# Mutating a nanobody against the bacterial toxin ParE1

Target, ParE1: MHKSKYKLSKLAQAHLHKIKNYTVINFSQMQWNSYKDTLLTGFQMLAENPAVGRSCNDIYQNGFYFPIGKHTAYFTKEDGFILVVAVLGQSQLPQNHLR

Starting nanobody: QVQLVESGGGSVQAGGSLRLSCAASGNTLSSYALGWFRQAPGKEREGVAALYPSFGSTYYADSVKGRFTVSLDNAKNTVYLQMNSLKPEDTALYYCAAAEEEVGPGLYEDSDIDYWGQGTQVTVSA

In silico complex, binder last:
């Protein structure tokens, strides 16, 4: 069976690069290796179970969010996949990073 | 915008090996989701291998798993497909592909791809 897919927008990819750089610099490459598996597993779970996402329509039209690890994934539900539009930390305001 | 040029195709006997190269210009390949596709005569183009630089994840078609390896050399801005234990059914025109959005899990579909190379022919004799 074809697995449900996620796509990462360019903005989400940029957020992941920042998370990687922060993790490697402040902790270690080993810590990043572990944390990236957490993120990958979370995105795969969201692709398979998009209904777990909570609406954030007031911040991003037709947007949803769900916590993964120490971050929150912001995504839209598309035909046959989810599009991850941002991956933000708890101290980051989504209004400042989604627009 | 990125331009992709494949090389390394050719003829080889079954059991042999080839390494395909895809050199990029116009942008760095680490900015893209990367893949290899192939199209055999009379068949639809199919995904063979995918590489997602954000996580360093790779995926392969079941028919090539264990025999083919995709890799990226950032210094040379080149993606490779190492093909070992080649079979006649691997005969195809092989395409390098790049996409703006990373997709997972698994292989890309043609509709996911934004940039294609011209293709390089691989022919495997029985």
């Amino acid at each position: 069976m074809h697995k449900s897919k996620y796509k990462l927008s360019k903005l989400a990819q940029a957020h992941l690069h920042k998370i990687k750089n922060y993790t490697v610099i402040n902790f270690s490459q080993m810590q990043w290796n572990s944390y990236k598996d957490t993120l990958l597993t979370g995105f795969q779970m969201l692709a398979e179970n998009p209904a777990v996402g909570r609406s954030c329509n007031d911040i991003y039209q037709n947007g949803f969010y769900f916590p993964i690890g120490k971050h929150t994934a912001y995504f839209t539900k598309e035909d046959g996949f989810i599009l991850v539009v941002a991956v933000l930390g708890q101290s980051q305001l989504p209004q400042n990073h989604l627009r | 915008q990125v331009q992709l040029v494949e090389s390394g195709g050719g003829s080889v006997q079954a059991g042999g090996s080839l390494r395909l190269s895809c050199a990029a210009s116009g942008n760095t390949l680490s900015s893209y989701a990367l893949g290899w596709f192939r199209q055999a005569p009379g068949k639809e183009r199919e995904g063979v291998a995918a590489l997602y630089p954000s996580f360093g994840s790779t995926y392969y078609a079941d028919s090539v798993k264990g025999r083919f390896t995709v890799s990226l050399d950032n210094a040379k801005n080149t993606v490779y497909l190492q093909m070992n234990s080649l079979k006649p059914e691997d005969t195809a025109l092989y395409y390098c592909a790049a996409a703006e959005e990373e997709v997972g899990p698994g292989l890309y579909e043609d509709s996911d791809i934004d940039y294609w190379g011209q293709g390089t022919q691989v022919t495997v004799s029985a």

The site on ParE1 combines a strand running from Lys5 to Leu8 with helical residues, including Lys10, Gln13, Leu16, Leu40 and Phe43. The nanobody approaches mainly through its CDR2 and CDR3 loops. Numbering is sequential along each chain, not an antibody scheme.

All structures and binding effects here are computed, not measured. Each candidate mutates the current lead, initially the starting nanobody, and is compared with it.

## Leucine in place of Gly104

Problem: Gly104 in CDR3 forms a backbone hydrogen bond with the target's Tyr6. What does adding a leucine side chain do?

Solution: The predicted gain is large, and this candidate becomes the current lead. Leu104 keeps the bond and packs against the target's Tyr6 and Leu8. Covering this hydrophobic surface probably outweighs the salt bridges lost to the target's Lys5 and Lys7.

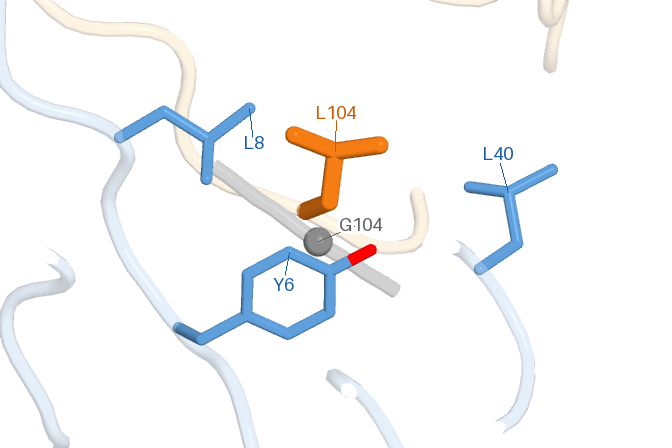
Leucine replacing Gly104 near Tyr6, Leu8 and Leu40, with the old residue gray, the new orange and target residues blue. The close-ups each come from a single predicted structure, whose polar contacts are dashed; the text counts only contacts that most of the models share.

## Aspartate in place of Glu102

Problem: Glu102 in CDR3 pairs its backbone with the target's Leu8 and rests against Leu8 and Gln13. Will a shorter acid serve?

Solution: The modelled interface deteriorates sharply. Asp102 keeps those contacts, though the nanobody's Leu107 loses a hydrogen bond to the target's Lys5. The contacts do not explain so large a loss.

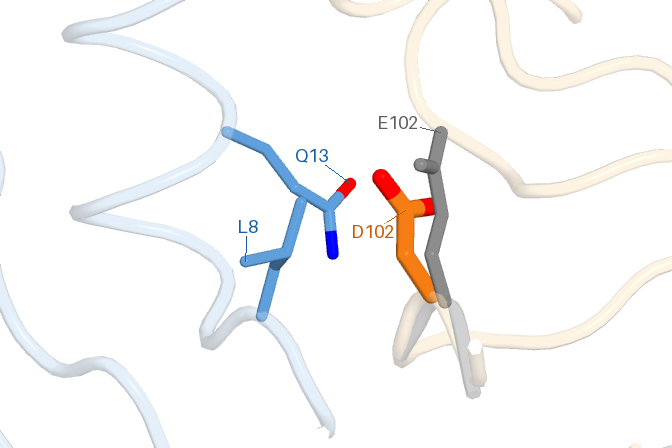
Aspartate replacing Glu102 beside the target's Leu8 and Gln13.

## Lysines in place of Glu101 and Glu102

Problem: Glu101 only grazes the target around Lys7 and Leu83, while Glu102 contacts Leu8 and Gln13. What if both charges are reversed?

Solution: The candidate is predicted to bind far worse, and no reliable pose emerges. Repulsion from this lysine-rich site is plausible, but neither mutation can be blamed individually.

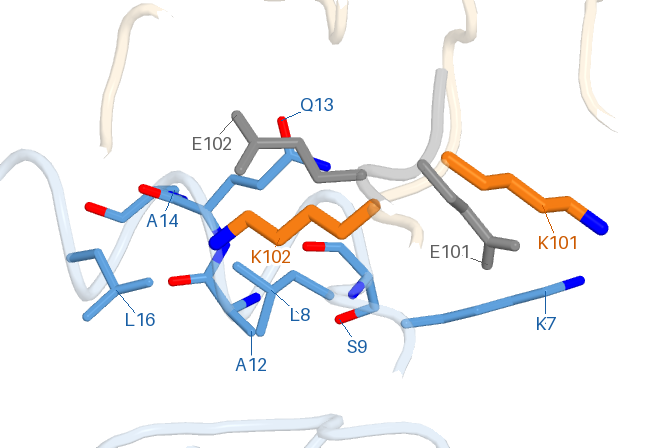
Lysines replacing Glu101 and Glu102, overlaid on the earlier pose near the target's Lys7, Leu8 and Gln13.

## Alanine in place of Tyr108

Problem: Tyr108 in CDR3 makes no lasting contact with the target. Does removing its ring matter?

Solution: This mutation is predicted to strengthen binding and is carried forward. Ala108 also has no lasting target contact, and the nanobody's Leu107 loses its bond to the target's Lys5. Contacts cannot account for the gain, which may come from how the loop settles.

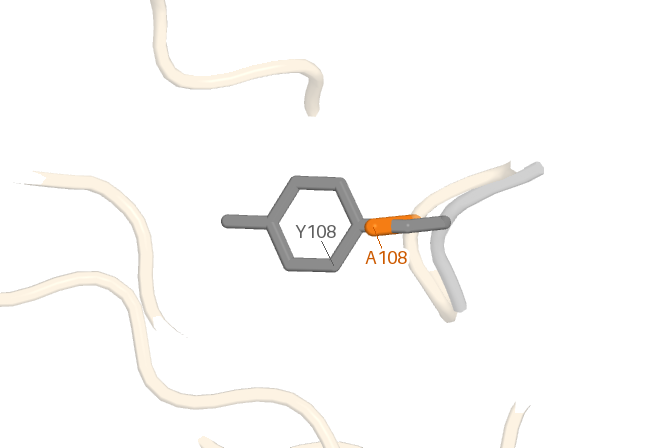
Alanine replacing Tyr108, with no target residue close enough to draw.

## Arginine in place of Glu100, phenylalanine in place of Glu102

Problem: Glu100 in CDR3 forms a salt bridge with the target's Lys10 and a backbone hydrogen bond to Gln13. Glu102 contacts the target's Leu8 and Gln13. How do a base and a ring fare here?

Solution: A large predicted loss follows, and the binding pose is uncertain. Arginine would bring positive charge toward the target's Lys10, although this pair does not isolate that effect.

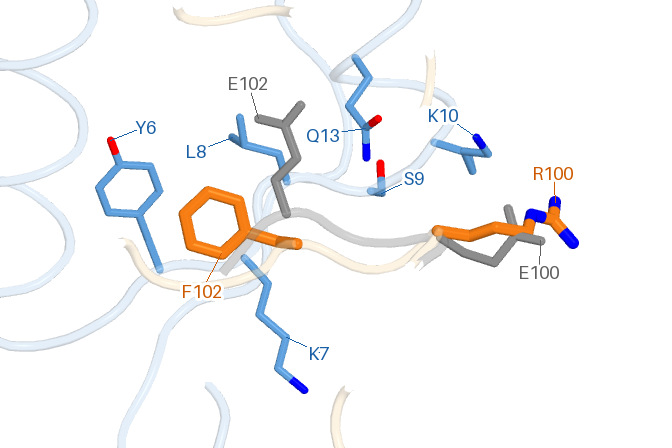
Arginine and phenylalanine replacing Glu100 and Glu102, overlaid on the earlier pose near the target's Leu8, Lys10 and Gln13.

## Phenylalanine in place of Glu102

Problem: Glu102 lies against the target's Leu8 and Gln13. What does the ring do alone?

Solution: It is predicted to weaken binding greatly. Phe102 retains the local contacts, but Phe55 in CDR2 loses the target's Lys36, Leu39 and Phe43, contacting Leu8 and Trp32 instead. The ring may disturb how CDR2 sits.

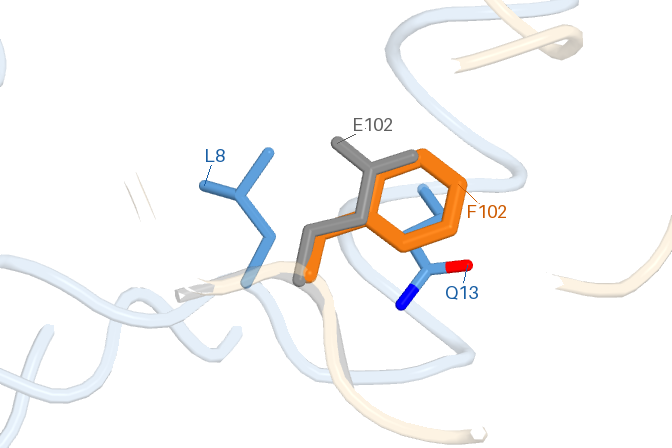
Phenylalanine replacing Glu102 beside the target's Leu8 and Gln13.

## Serine in place of Asp112

Problem: In the current lead, Asp112 in CDR3 only brushes the target's Lys7. What happens with a neutral serine?

Solution: The modelled interface deteriorates markedly. Ser112 has no stable target contact, and the nanobody's Phe55 and Glu100 each lose an interaction. Negative charge near the target's lysines may help even without close contact.

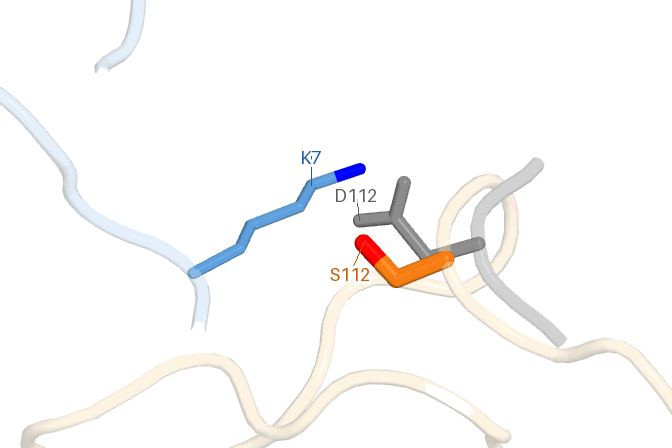
Serine replacing Asp112 near the target's Lys7.

## Aspartate in place of Glu100, tyrosine in place of Leu104

Problem: Glu100 engages the target's Lys10 and Gln13, and Leu104 packs against its Tyr6 and Leu8. What do a shorter acid and a larger side chain do together?

Solution: The modelled interface improves, and both mutations enter the current lead. Tyr104 keeps the backbone bond and extends its packing to the target's Leu40. Asp100 still contacts the target's Lys10 and Gln13, but without the salt bridge. Wider hydrophobic coverage is a plausible cause, though neither mutation is tested alone.

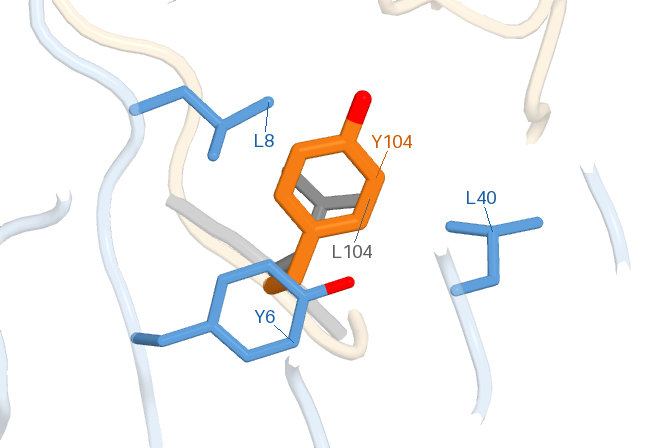
Tyrosine replacing Leu104 beside the target's Tyr6, Leu8 and Leu40.

## Asparagine in place of Pro105

Problem: Pro105 in CDR3 now rests against the target's Lys3 and Lys5. How does a polar amide compare?

Solution: The predicted loss is large. Asn105 trades that packing for hydrogen bonds to the target's Gln44 and Ser4 backbone. These may not make up for proline's packing and its restraint on the loop.

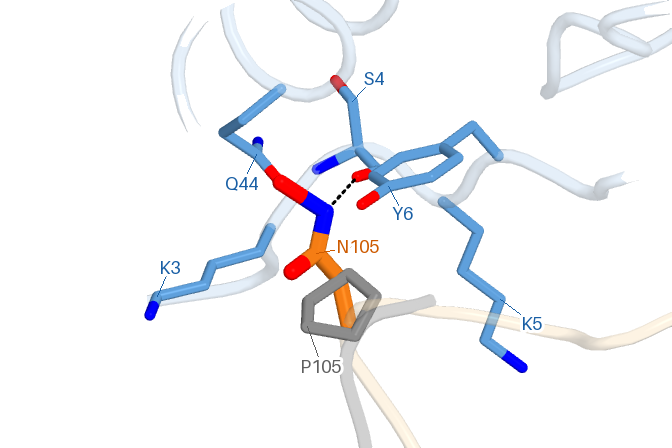
Asparagine replacing Pro105 among the target's Lys3, Ser4, Lys5 and Gln44.

## Tryptophan in place of Tyr104

Problem: Tyr104 bonds to the backbone of the target's Tyr6 and covers Tyr6, Leu8 and Leu40. What does a larger ring system do?

Solution: This candidate is predicted to bind worse. Trp104 lies against the target's Lys5, Tyr6, Lys7 and Phe81, giving up the backbone bond and both leucines. It may be too bulky for tyrosine's position.

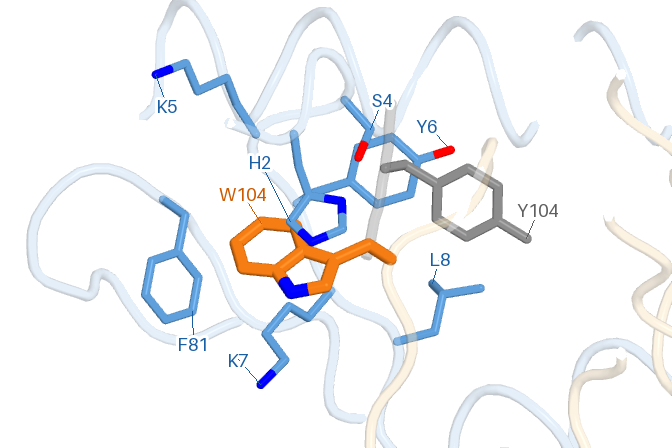
Tryptophan replacing Tyr104 near the target's Lys5, Tyr6, Lys7 and Phe81.

## Tryptophan in place of Glu102, proline in place of Tyr104

Problem: Glu102 and Tyr104 pair with the target's backbone at Leu8 and Tyr6, respectively. What follows from adding bulk at the first and proline at the second?

Solution: The pair is predicted to weaken binding substantially, and the pose shifts. Trp102 reaches the target's Tyr6 and Leu40, but Pro104, lacking an amide hydrogen, loses the backbone bond. The nanobody's Phe55 also leaves the target's Leu39 and Phe43. Either mutation could contribute.

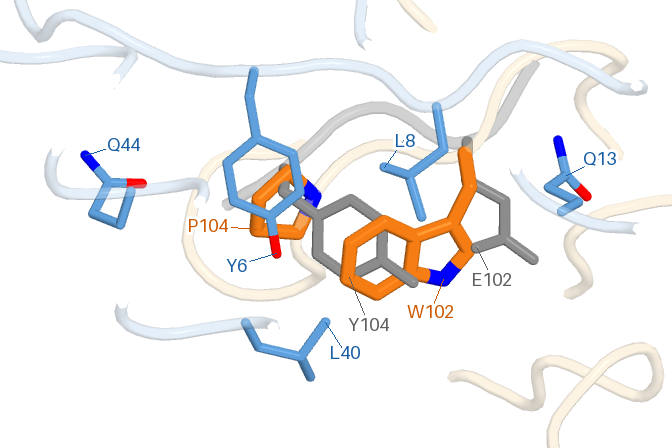
Tryptophan and proline replacing Glu102 and Tyr104 near the target's Tyr6, Leu8, Gln13 and Leu40.

## Alanine in place of Pro105

Problem: Pro105 packs against the target's Lys3 and Lys5. Can a small nonpolar residue do that job?

Solution: The modelled interface deteriorates greatly. Ala105 holds no lasting target contact. As with asparagine, losing proline's ring probably costs both packing and rigidity.

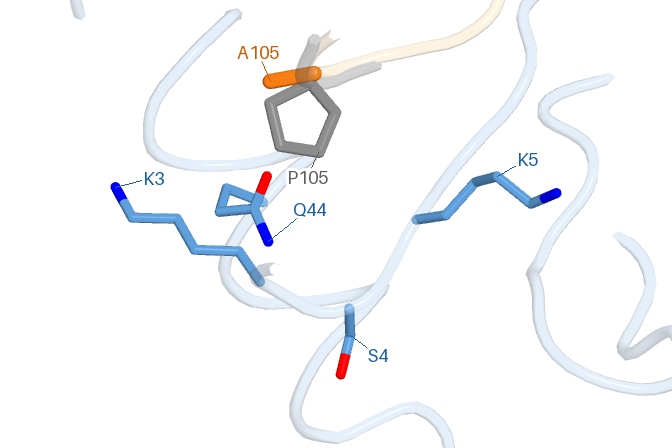
Alanine replacing Pro105 near the target's Lys3 and Lys5.

## Aspartate in place of Tyr104

Problem: Tyr104 covers the target's Tyr6, Leu8 and Leu40. How does an acid fare there?

Solution: The result is a large predicted loss. Asp104 keeps its bond and packing with the target's Tyr6 but misses both leucines, and neighboring Pro105 loses its packing. A short, charged group seems poorly matched to this hydrophobic patch.

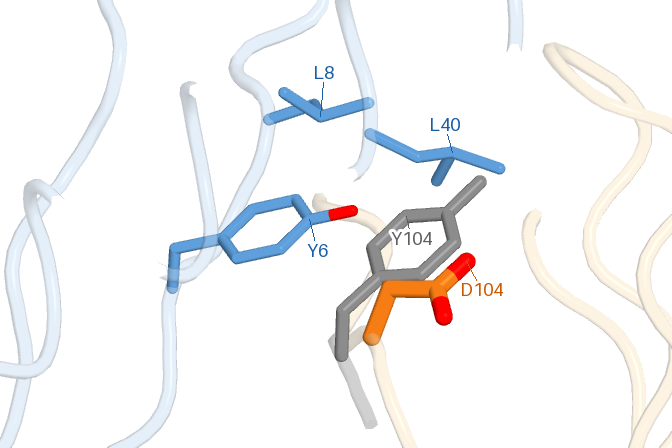
Aspartate replacing Tyr104 beside the target's Tyr6, Leu8 and Leu40.

## Methionine in place of Glu101

Problem: Glu101 in CDR3 makes only glancing contacts, including the target's Lys7 and Leu83. What does a flexible nonpolar chain change?

Solution: Predicted binding is essentially unchanged, so the current lead stays. Met101 packs against both residues, perhaps just offsetting the lost charge.

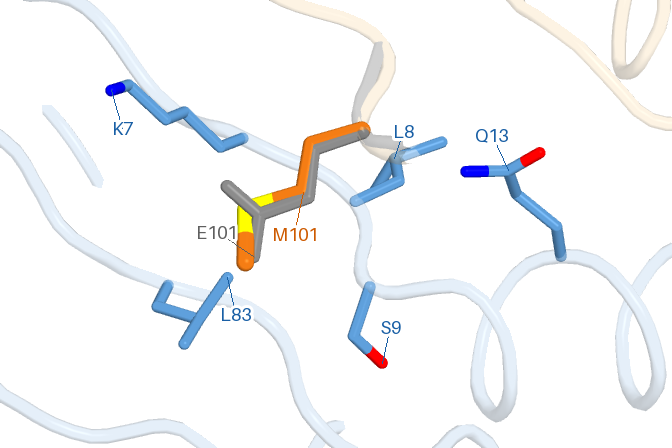
Methionine replacing Glu101 near the target's Lys7 and Leu83.

## Leucine in place of Phe55, proline in place of Tyr104

Problem: Phe55 in CDR2 sits among the target's Leu16, Trp32, Lys36, Leu39, Leu40 and Phe43. Tyr104 covers the target's Tyr6, Leu8 and Leu40. What if both aromatic rings go?

Solution: The candidate is predicted to bind much worse, with no dependable pose. Both hydrophobic anchors probably suffer, but their contributions cannot be separated.

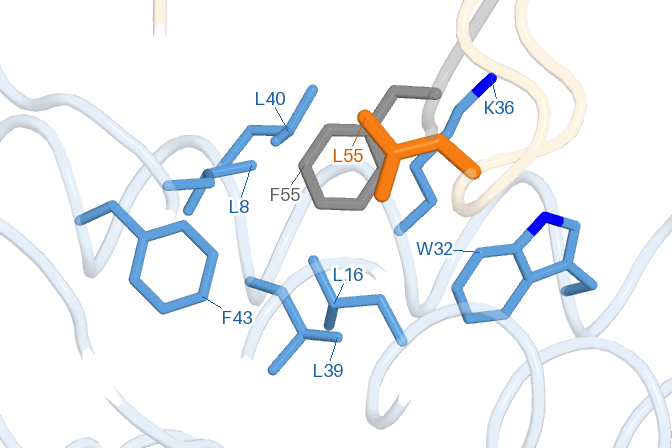
Leucine replacing Phe55 among the target's Leu16, Trp32, Leu39, Leu40 and Phe43.

## Tyrosine in place of Ser54, histidine in place of Tyr104

Problem: Ser54 in CDR2 skims the target's Leu8, Gln13, Leu16 and Trp32, while Tyr104 spans its Tyr6, Leu8 and Leu40. How does this pair of rings fit?

Solution: Together they bring a large predicted loss. Tyr54 meets the target's Gln13 and His17, but His104 misses Leu40, and the nanobody's Phe55 loses Leu39 and Phe43. Crowding in CDR2, the smaller and more polar ring at 104, or both may be responsible.

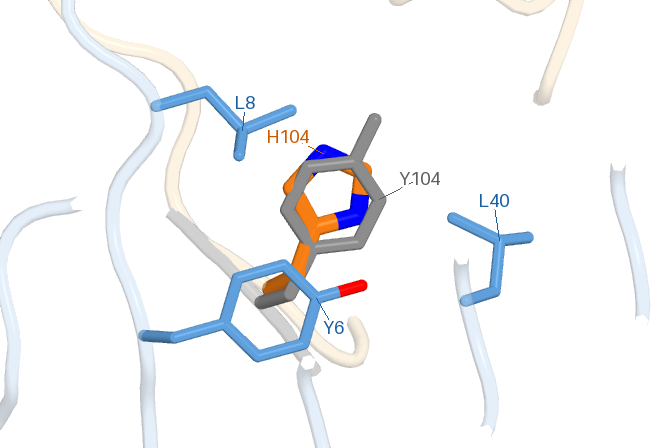
Histidine replacing Tyr104 beside the target's Tyr6, Leu8 and Leu40.

## The resulting design and what ParE1 favors

The best design carries aspartate in place of Glu100, tyrosine in place of Gly104 and alanine in place of Tyr108. It is predicted to bind far better than the start, with a confidently modelled interface.

Final nanobody: QVQLVESGGGSVQAGGSLRLSCAASGNTLSSYALGWFRQAPGKEREGVAALYPSFGSTYYADSVKGRFTVSLDNAKNTVYLQMNSLKPEDTALYYCAAADEEVYPGLAEDSDIDYWGQGTQVTVSA

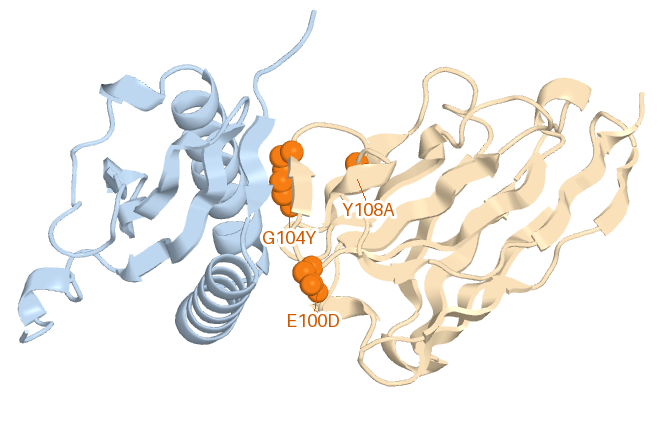
The final complex, with the target pale blue, the nanobody pale orange and mutated side chains as orange spheres.

The predictions favor a CDR3 whose backbone pairs with the target's Leu8 and Tyr6 through positions 102 and 104. Position 104 suits leucine or tyrosine covering the hydrophobic patch, and position 105 suits proline. Phe55, never mutated alone, appears to anchor CDR2 against the target's helices.

The models also prefer glutamate specifically at 102, and the best design retains acids at 100 and 112, near the target's Lys10 and Lys7. Position 101 tolerates methionine, and 108 does better with alanine than tyrosine. The predictions argue against adding positive charge at 100 to 102, placing aspartate, proline or tryptophan at 104, and making changes that pull Phe55 away from the target's Leu39 and Phe43.